# A minibinder against an Xcc1710-like domain

The starting design is a 73-residue minibinder that rests its first and third helices against a mostly helical patch of an Xcc1710-like domain-containing protein from Gammaproteobacteria. Nothing here is measured in the laboratory: the structures and the effects on binding are all computed.

Target sequence: MKLNIDSSSARYIINAYETGRITVNNQVYSQSLIVTSDQLINQWEPARVEQIDATHILYLVELNPEIILLGTGKTLQFPHPELISIAMQQGIGFEVMDTGSACRTYNILSAEDRNIAAALIML

Starting binder: DNNSPFWRQLVELVYRRWAPRMPLLGEYYEKILEKLGEMPAARRKEALEEMVEALLEGSEEAMERFLRKFILQ

A model of the two together, with the target as the first chain:
């Protein structure tokens, strides 16, 4: 049975998440990654929220999403507000949540063909 | 490319979006890549942060200042 095919046109669907491990299109990843409806980028550098800097946010902005979903790991952790402002000043929504919530939100929004970039920290 | 280092992917994305609107970026694109690749990681991080600031400001003068400091030594 092909889960989510009838309800989603996204190329990348998040199948499962647990701390330190995420499954996307039946492949397991253990490092920070970016998922959009048509891209998976498995070399996103920050392993923790405090390692995020302006270059990491600009990278997400240049993917031209409607909304950036930042998954902060097991628990919610807010990045420095100046970093959020980078995206907001470009007219891009920026939502911060734990990674489990980000995965669920990504699947819902991508199924509605929204242009989402989920930046997911695993721990 | 997913096999390229992060900094190179960032510069390529920036070029595609900004070069039509920022002629200095387009003119010096290959030199920027060359010089960033030659730099030690700590200096490259500093250069990338200043490049980001210049792009967000959106001015040719900010981009020129970045170029002089890091690229056109």
């Amino acid at each position: 049975m092909k889960l989510n095919i009838d309800s989603s046109s996204a190329r990348y669907i998040i199948n499962a998440y647990e701390t330190g491990r995420i499954t996307v299109n039946n492949q397991v990843y253990s490092q920070s990654l970016i998922v959009t409806s048509d891209q998976l980028i498995n070399q996103w550098e920050p392993a923790r929220v405090e390692q995020i800097d302006a270059t990491h946010i600009l990278y997400l902005v240049e993917l031209n999403p409607e909304i950036i979903l930042l998954g902060t790991g097991k628990t919610l952790q807010f990045p420095h507000p100046e970093l959020i402002s980078i995206a907001m000043q470009q007219g891009i929504g920026f939502e911060v949540m734990d990674t489990g919530s980000a995965c669920r939100t990504y699947n819902i929004l991508s199924a509605e063909d929204r242009n989402i970039a989920a930046a997911l920290i695993m721990l | 490319d997913n096999n390229s280092p992060f900094w190179r992917q960032l510069v390529e994305l920036v070029y595609r979006r900004w070069a039509p609107r920022m002629p200095l970026l387009g003119e010096y694109y290959e030199k920027i890549l060359e010089k960033l690749g030659e730099m030690p990681a700590a200096r490259r991080k500093e250069a990338l942060e200043e490049m980001v600031e210049a792009l967000l400001e959106g001015s040719e003068e900010a981009m020129e200042r970045f170029l002089r400091k890091f690229i056109l030594q």

From binder helix 1, F6, L10 and L13 gather around target Y59, while R17 and W18 make polar contacts with target E62. From helix 3, V52 sits against target A54, T55 and L58, and L56 reaches target I86. Binder K45 and E49 both lie near target D53. Each variant carries swaps in the binder and is built on, and compared with, the incumbent, the best design so far.

## Helix 1 and the hydrophobic contacts

The first variant makes V14→H and R17→H in helix 1, and the modelled interface deteriorates. In the starting design, V14 only grazes target L58, but R17 lies against target E62 and N64 and forms a salt bridge with the glutamate. The variant cannot be placed reliably, so its contacts are unknown. A shorter, mostly neutral histidine would probably replace that bridge poorly, though either swap could be responsible.

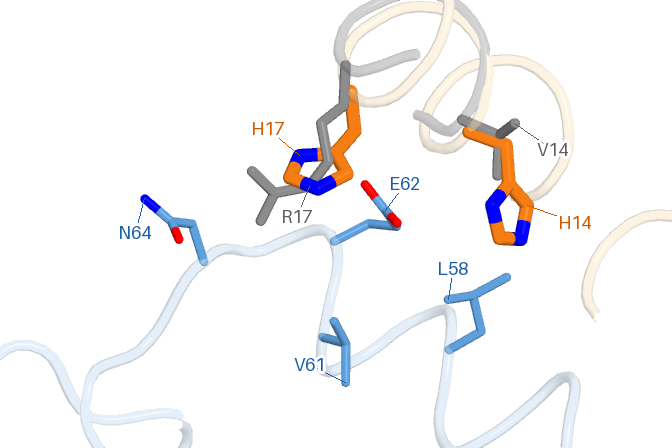
R17→H and V14→H laid onto the earlier pose near target L58, E62 and N64, with old side chains gray, new ones orange and target residues blue. In every panel, a dashed line is a polar contact in that particular model; a bond that most other predictions lack is treated as absent in the text.

F6→W with L13→I, also in helix 1, is predicted to stabilize the complex, and this becomes the incumbent. Like the phenylalanine, W6 contacts target E45, H56 and Y59, but in this model it trades target T55 for W44. I13 keeps the leucine's partners, target Y59, E62 and L63, while binder Q9 stops packing against that tyrosine. The larger indole may better span the target's loop and helix, but the two swaps share the credit.

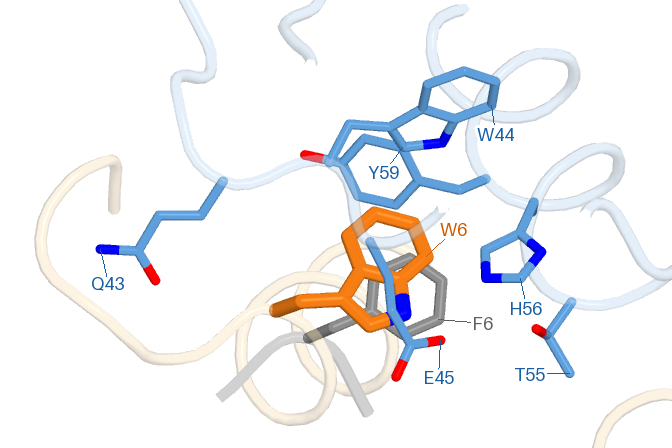
F6→W among target Q43, W44, E45, T55, H56 and Y59.

Combining N2→D in the N-terminal loop with V52→I in helix 3 is expected to give a much weaker binder. In the incumbent, N2 hydrogen-bonds to the backbone of target L40, and V52 fits against target A54, T55 and L58. No dependable pose emerges afterwards. An extra carbon may crowd the valine's site, or the new negative charge may be unwelcome near an acidic surface.

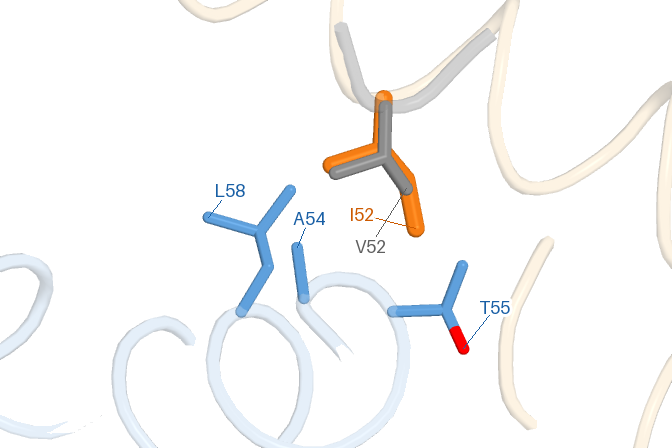
V52→I laid onto the earlier pose, beside target A54, T55 and L58.

## Helix 3 opposite target D53

With R43→K and E49→R in helix 3, the modelled interface improves greatly, and both swaps are carried forward. Binder position 43 has no persistent contact with the target as either residue. E49, however, holds a carboxylate close to that of target D53, whereas R49 forms a salt bridge with it. Turning repulsion into attraction is the likeliest explanation, although that swap is not tested alone.

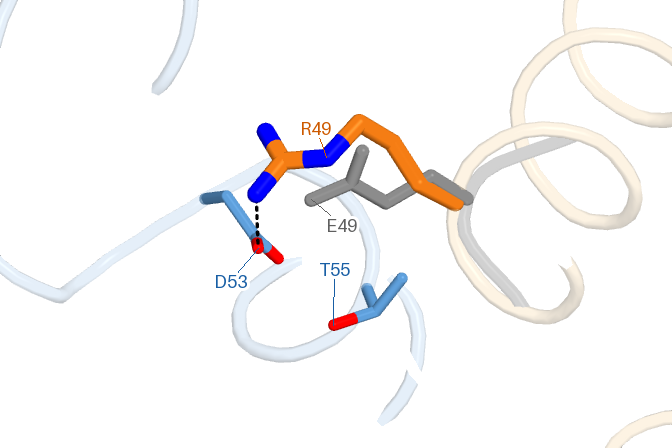
E49→R beside target D53 and T55.

P5→Q in the N-terminal loop, together with R49→N, is expected to reduce affinity. Q5 loses the proline's faint contact with target Q43. N49 still hydrogen-bonds to target D53 and rests against target T55, but the salt bridge is gone. This suggests that a neutral hydrogen bond is worth less here than a complementary charge.

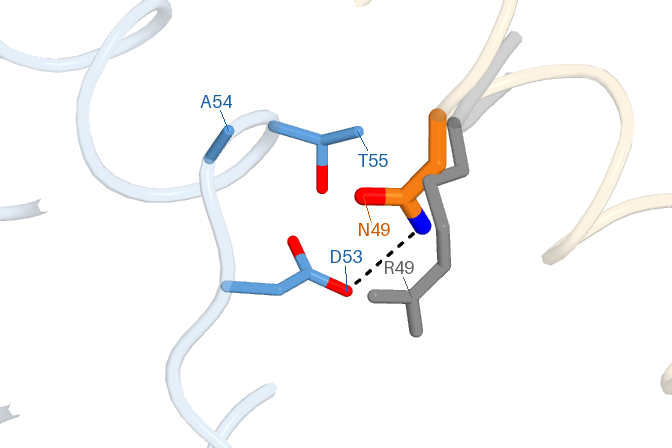
R49→N with target D53, A54 and T55.

## The surroundings of target Y59 and the acidic flank

The helix 1 pair I13→Q and W18→Y is far inferior by the score. The incumbent's I13 lies against target Y59, E62 and L63, and its W18 donates a hydrogen bond to target E62. The variant has no trustworthy placement. Glutamine would bring a polar amide into a largely hydrophobic contact, and tyrosine would move the hydrogen-bond donor, so both are plausible costs.

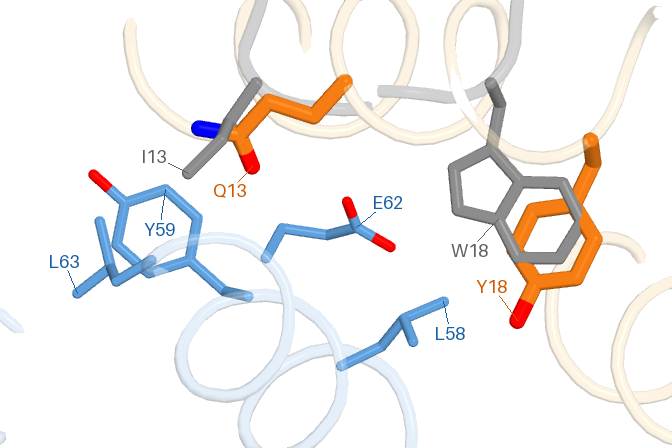
I13→Q and W18→Y near target L58, Y59, E62 and L63.

Q9→R and I13→R, a turn apart on helix 1, are predicted to destabilize the complex severely. Both original residues engage target Y59, Q9 through a hydrogen bond and I13 through packing. What the arginines do is unresolved, because the pose is uncertain. Even with target E62 nearby, a long charged side chain probably substitutes badly for compact hydrocarbon at binder position 13.

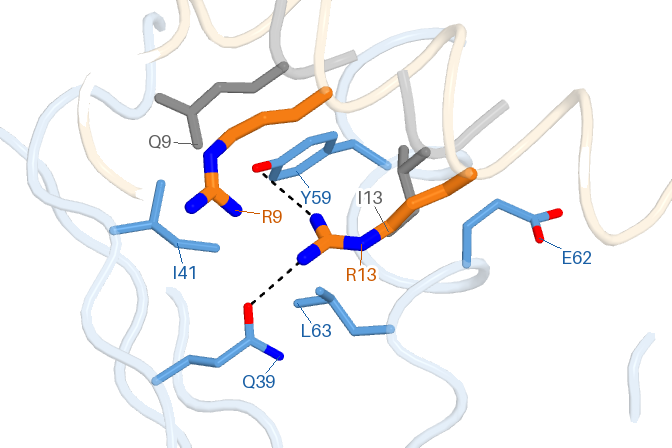
I13→R and Q9→R with target Q39, I41, Y59, E62 and L63.

When R21→N in helix 1 accompanies K45→R in helix 3, the modelled interface deteriorates sharply. Neither residue at binder position 21 holds a contact with the target. K45 only skims target E45 and D53 in the incumbent, while R45 makes a salt bridge with target E45. That looks favorable, so the contacts do not explain the loss.

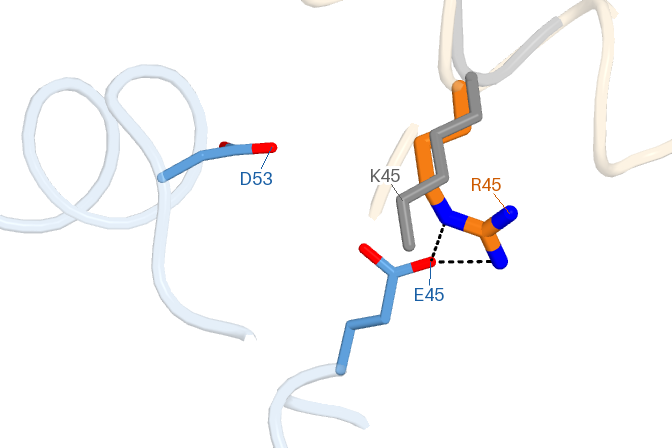
Binder K45→R near target E45 and D53.

The variant with I13→V and R21→L is expected to be a much weaker binder. It settles into no reliable pose. Valine keeps the branching of isoleucine but has one carbon fewer to offer target Y59, E62 and L63, and may underfill the site. Binder R21 has no lasting target contact to lose, though replacing it could affect the binder's own fold.

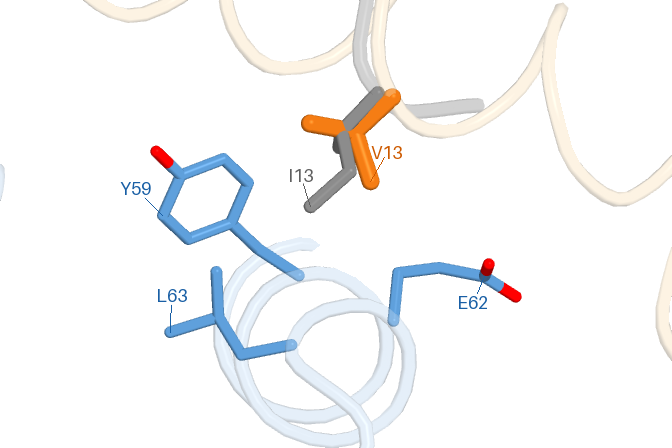
I13→V beside target Y59, E62 and L63.

N2→I plus R49→H is inferior by the score. Binder N2 now only brushes target L40, I41 and Q43, and isoleucine retains just the last of these. H49 makes a glancing contact with target T55 and no salt bridge with target D53. As with asparagine, the likely cost is the loss of a long, positively charged side chain.

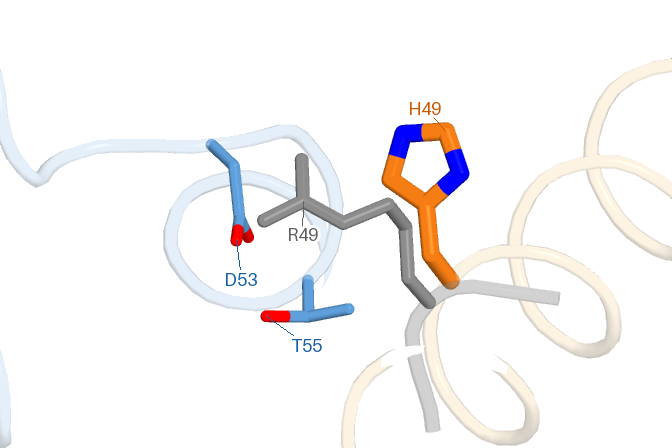
R49→H with target D53 and T55.

## Along the target helix from T55 to E62

Making V14→Y in helix 1 and V52→N in helix 3 is predicted to destabilize the complex greatly. Both valines face target L58, V14 loosely and V52 closely, with the latter also meeting target A54 and T55. The variant's arrangement cannot be established. Asparagine may be costly to bury in that nonpolar contact, and tyrosine may be too bulky at binder position 14.

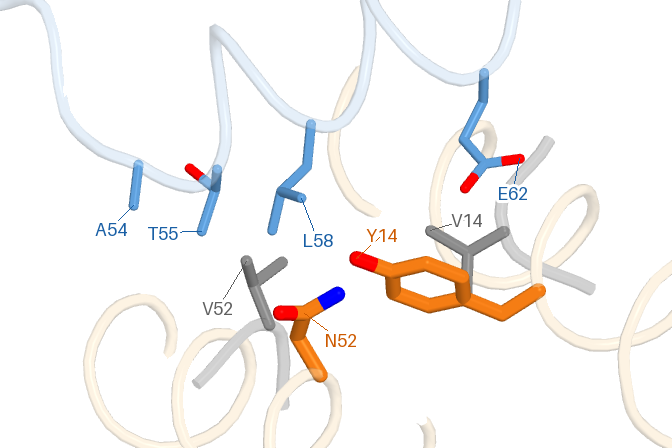
V52→N and V14→Y near target A54, T55, L58 and E62.

L10→F with R17→N, both in helix 1, comes out far inferior by the score. F10 keeps the leucine's contacts with target T55 and Y59 and adds target L58. N17 stays against target E62, as the arginine does, and hydrogen-bonds to both its side chain and its backbone. These gains do not account for the result, although removing a positive charge near the glutamate could contribute.

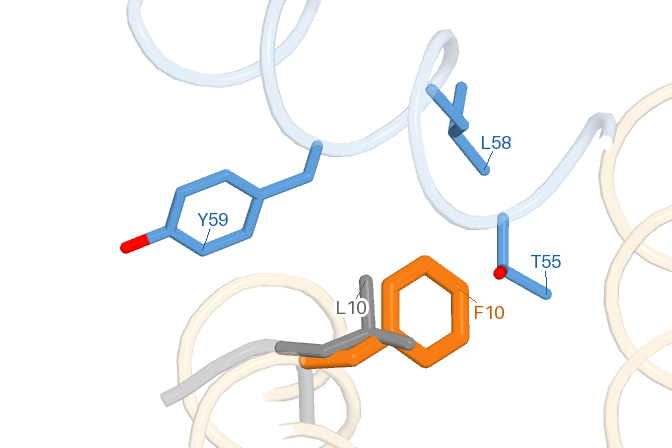
L10→F against target T55, L58 and Y59.

Pairing W6→L with the same R17→N is expected to reduce affinity substantially. In the incumbent, W6 spreads over target Q43, W44, E45, T55 and H56, and R17 leans on target E62. There is no credible pose to compare. Leucine probably cannot cover the indole's footprint, but R17→N appears in both of these poor variants and may share the blame.

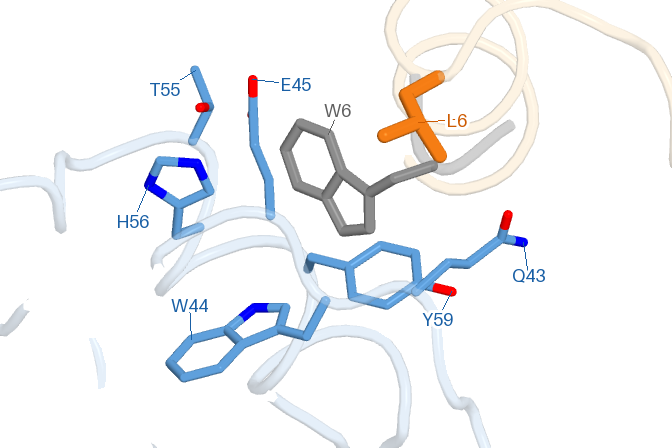
W6→L among target Q43, W44, E45, T55, H56 and Y59.

With P5→N and K45→R, the modelled interface deteriorates markedly. The original contacts are slight, P5 with target Q43 and K45 with target E45 and D53, yet the variant cannot be positioned with confidence. The contacts offer little explanation. Proline may help organize the start of helix 1, and K45→R has now accompanied a large loss with two different partners.

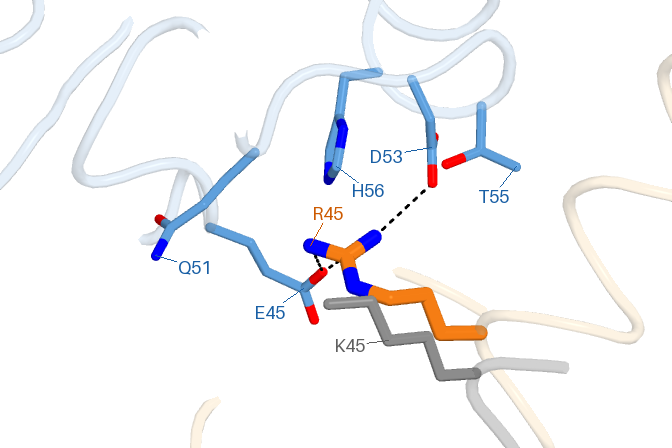
Binder K45→R with target E45, Q51, D53, T55 and H56.

V52→H and L55→I in helix 3 are expected to make a far weaker binder. H52 retains target L58 but gives up target A54 and T55, and binder I55 loses the leucine's light touch on target L58. Helix 1 is affected too: W6 leaves target W44 and H56, and L10 leaves target T55. Meanwhile L10 and V14 meet target E62, and R17 hydrogen-bonds to the backbone of target V61. The binder appears to shift, perhaps because the imidazole does not fit where valine sits.

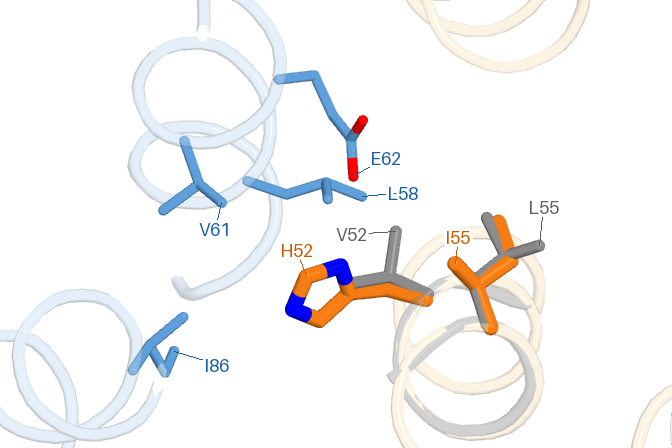
V52→H and L55→I near target L58, V61, E62 and I86, with the old binder laid onto the new pose.

## Helix 1 opposite target L58 and E62

The combination of V14→M and R17→K is predicted to destabilize the complex considerably. M14 reaches target L58 and E62, where valine hardly meets the leucine. K17 preserves the packing against target E62 and adds a salt bridge, and binder W18 gains contact with target L58. Nothing in these contacts explains so large a loss.

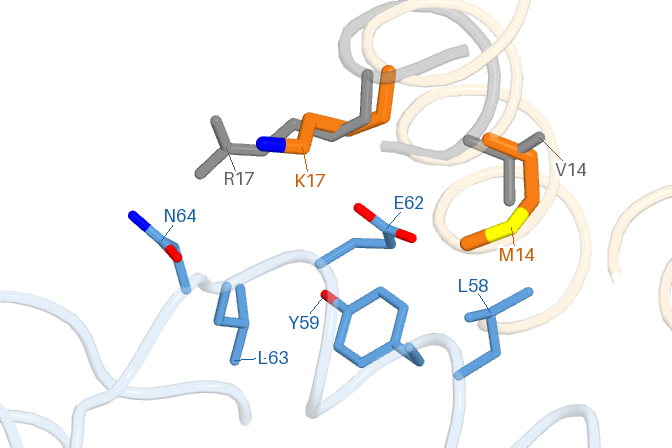
R17→K and V14→M with target L58, Y59, E62, L63 and N64.

The combination of V14→L and W18→R is expected to enhance affinity, and it becomes the incumbent. L14 turns the valine's marginal contact with target L58 into real packing, and binder L56 now meets that residue too. R18 lies along target E62 and replaces the tryptophan's hydrogen bond with a salt bridge. Better hydrophobic coverage and charge pairing may both contribute, but their shares cannot be separated.

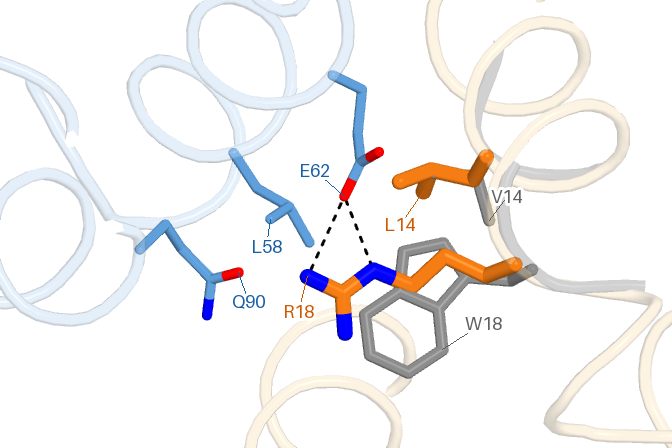
W18→R and V14→L near target L58, E62 and Q90.

## The N-terminus and helix 3

D1→T at the N-terminus with L48→S in helix 3 leaves the modelled interface about as good as before, and the incumbent stays. T1 loses a faint contact with target N42, while serine, like leucine, just grazes target T55. Binder R49 gains packing against target D53 without evident benefit. Both swapped positions seem peripheral to the interface.

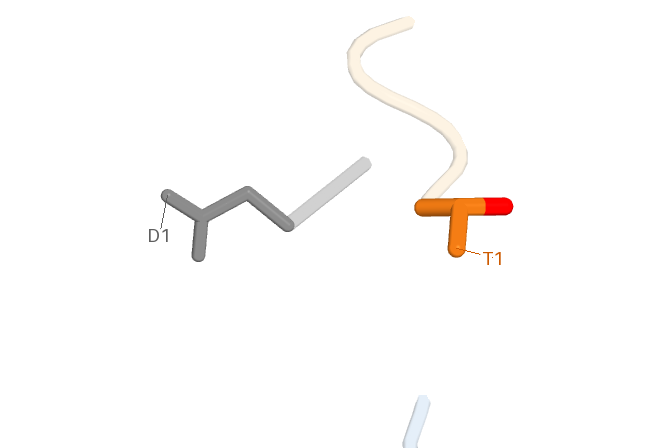
D1→T with the old binder laid onto the new pose and no target residue close enough to draw.

## The interface as a whole

The best design is the incumbent carrying F6→W, L13→I, V14→L, W18→R, R43→K and E49→R. It is far superior to the start by the score, and its interface is predicted with confidence.

Final binder: DNNSPWWRQLVEILYRRRAPRMPLLGEYYEKILEKLGEMPAAKRKEALREMVEALLEGSEEAMERFLRKFILQ

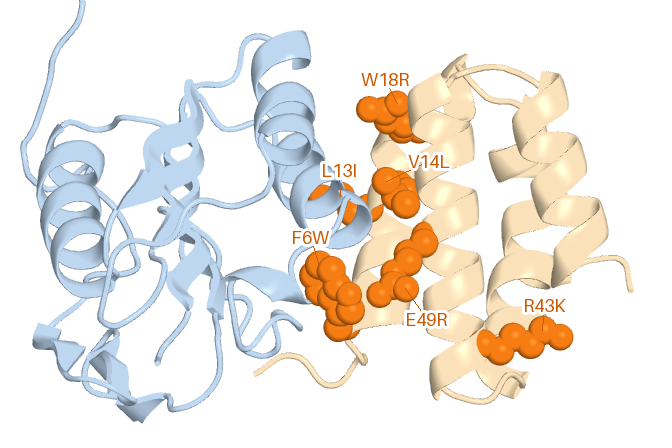
The final complex, with the target pale blue, the binder pale orange and side chains that differ from the start as orange spheres.

The predictions favor a closely fitted hydrophobic center. On the binder, that means a broad aromatic at position 6 against target W44, E45, H56 and Y59, and medium aliphatic residues at 10 and 13 around target Y59. Leucines at binder positions 14 and 56 cover target L58, and a small valine at 52 fits against target A54, T55 and L58.

Around that center, they favor positive charge facing the target's acids: arginines at 17 and 18 for target E62, arginine at 49 for target D53, and the original lysine at 45 for target E45. They argue against an acidic or neutral residue at binder position 49, polar or smaller residues at 13, larger or polar ones at 52, leucine at 6, and replacing R17 or K45. Because the swaps come in pairs, each of these preferences is an inference. Added contacts alone are a poor guide, since several variants gain them and are still predicted to bind much more weakly.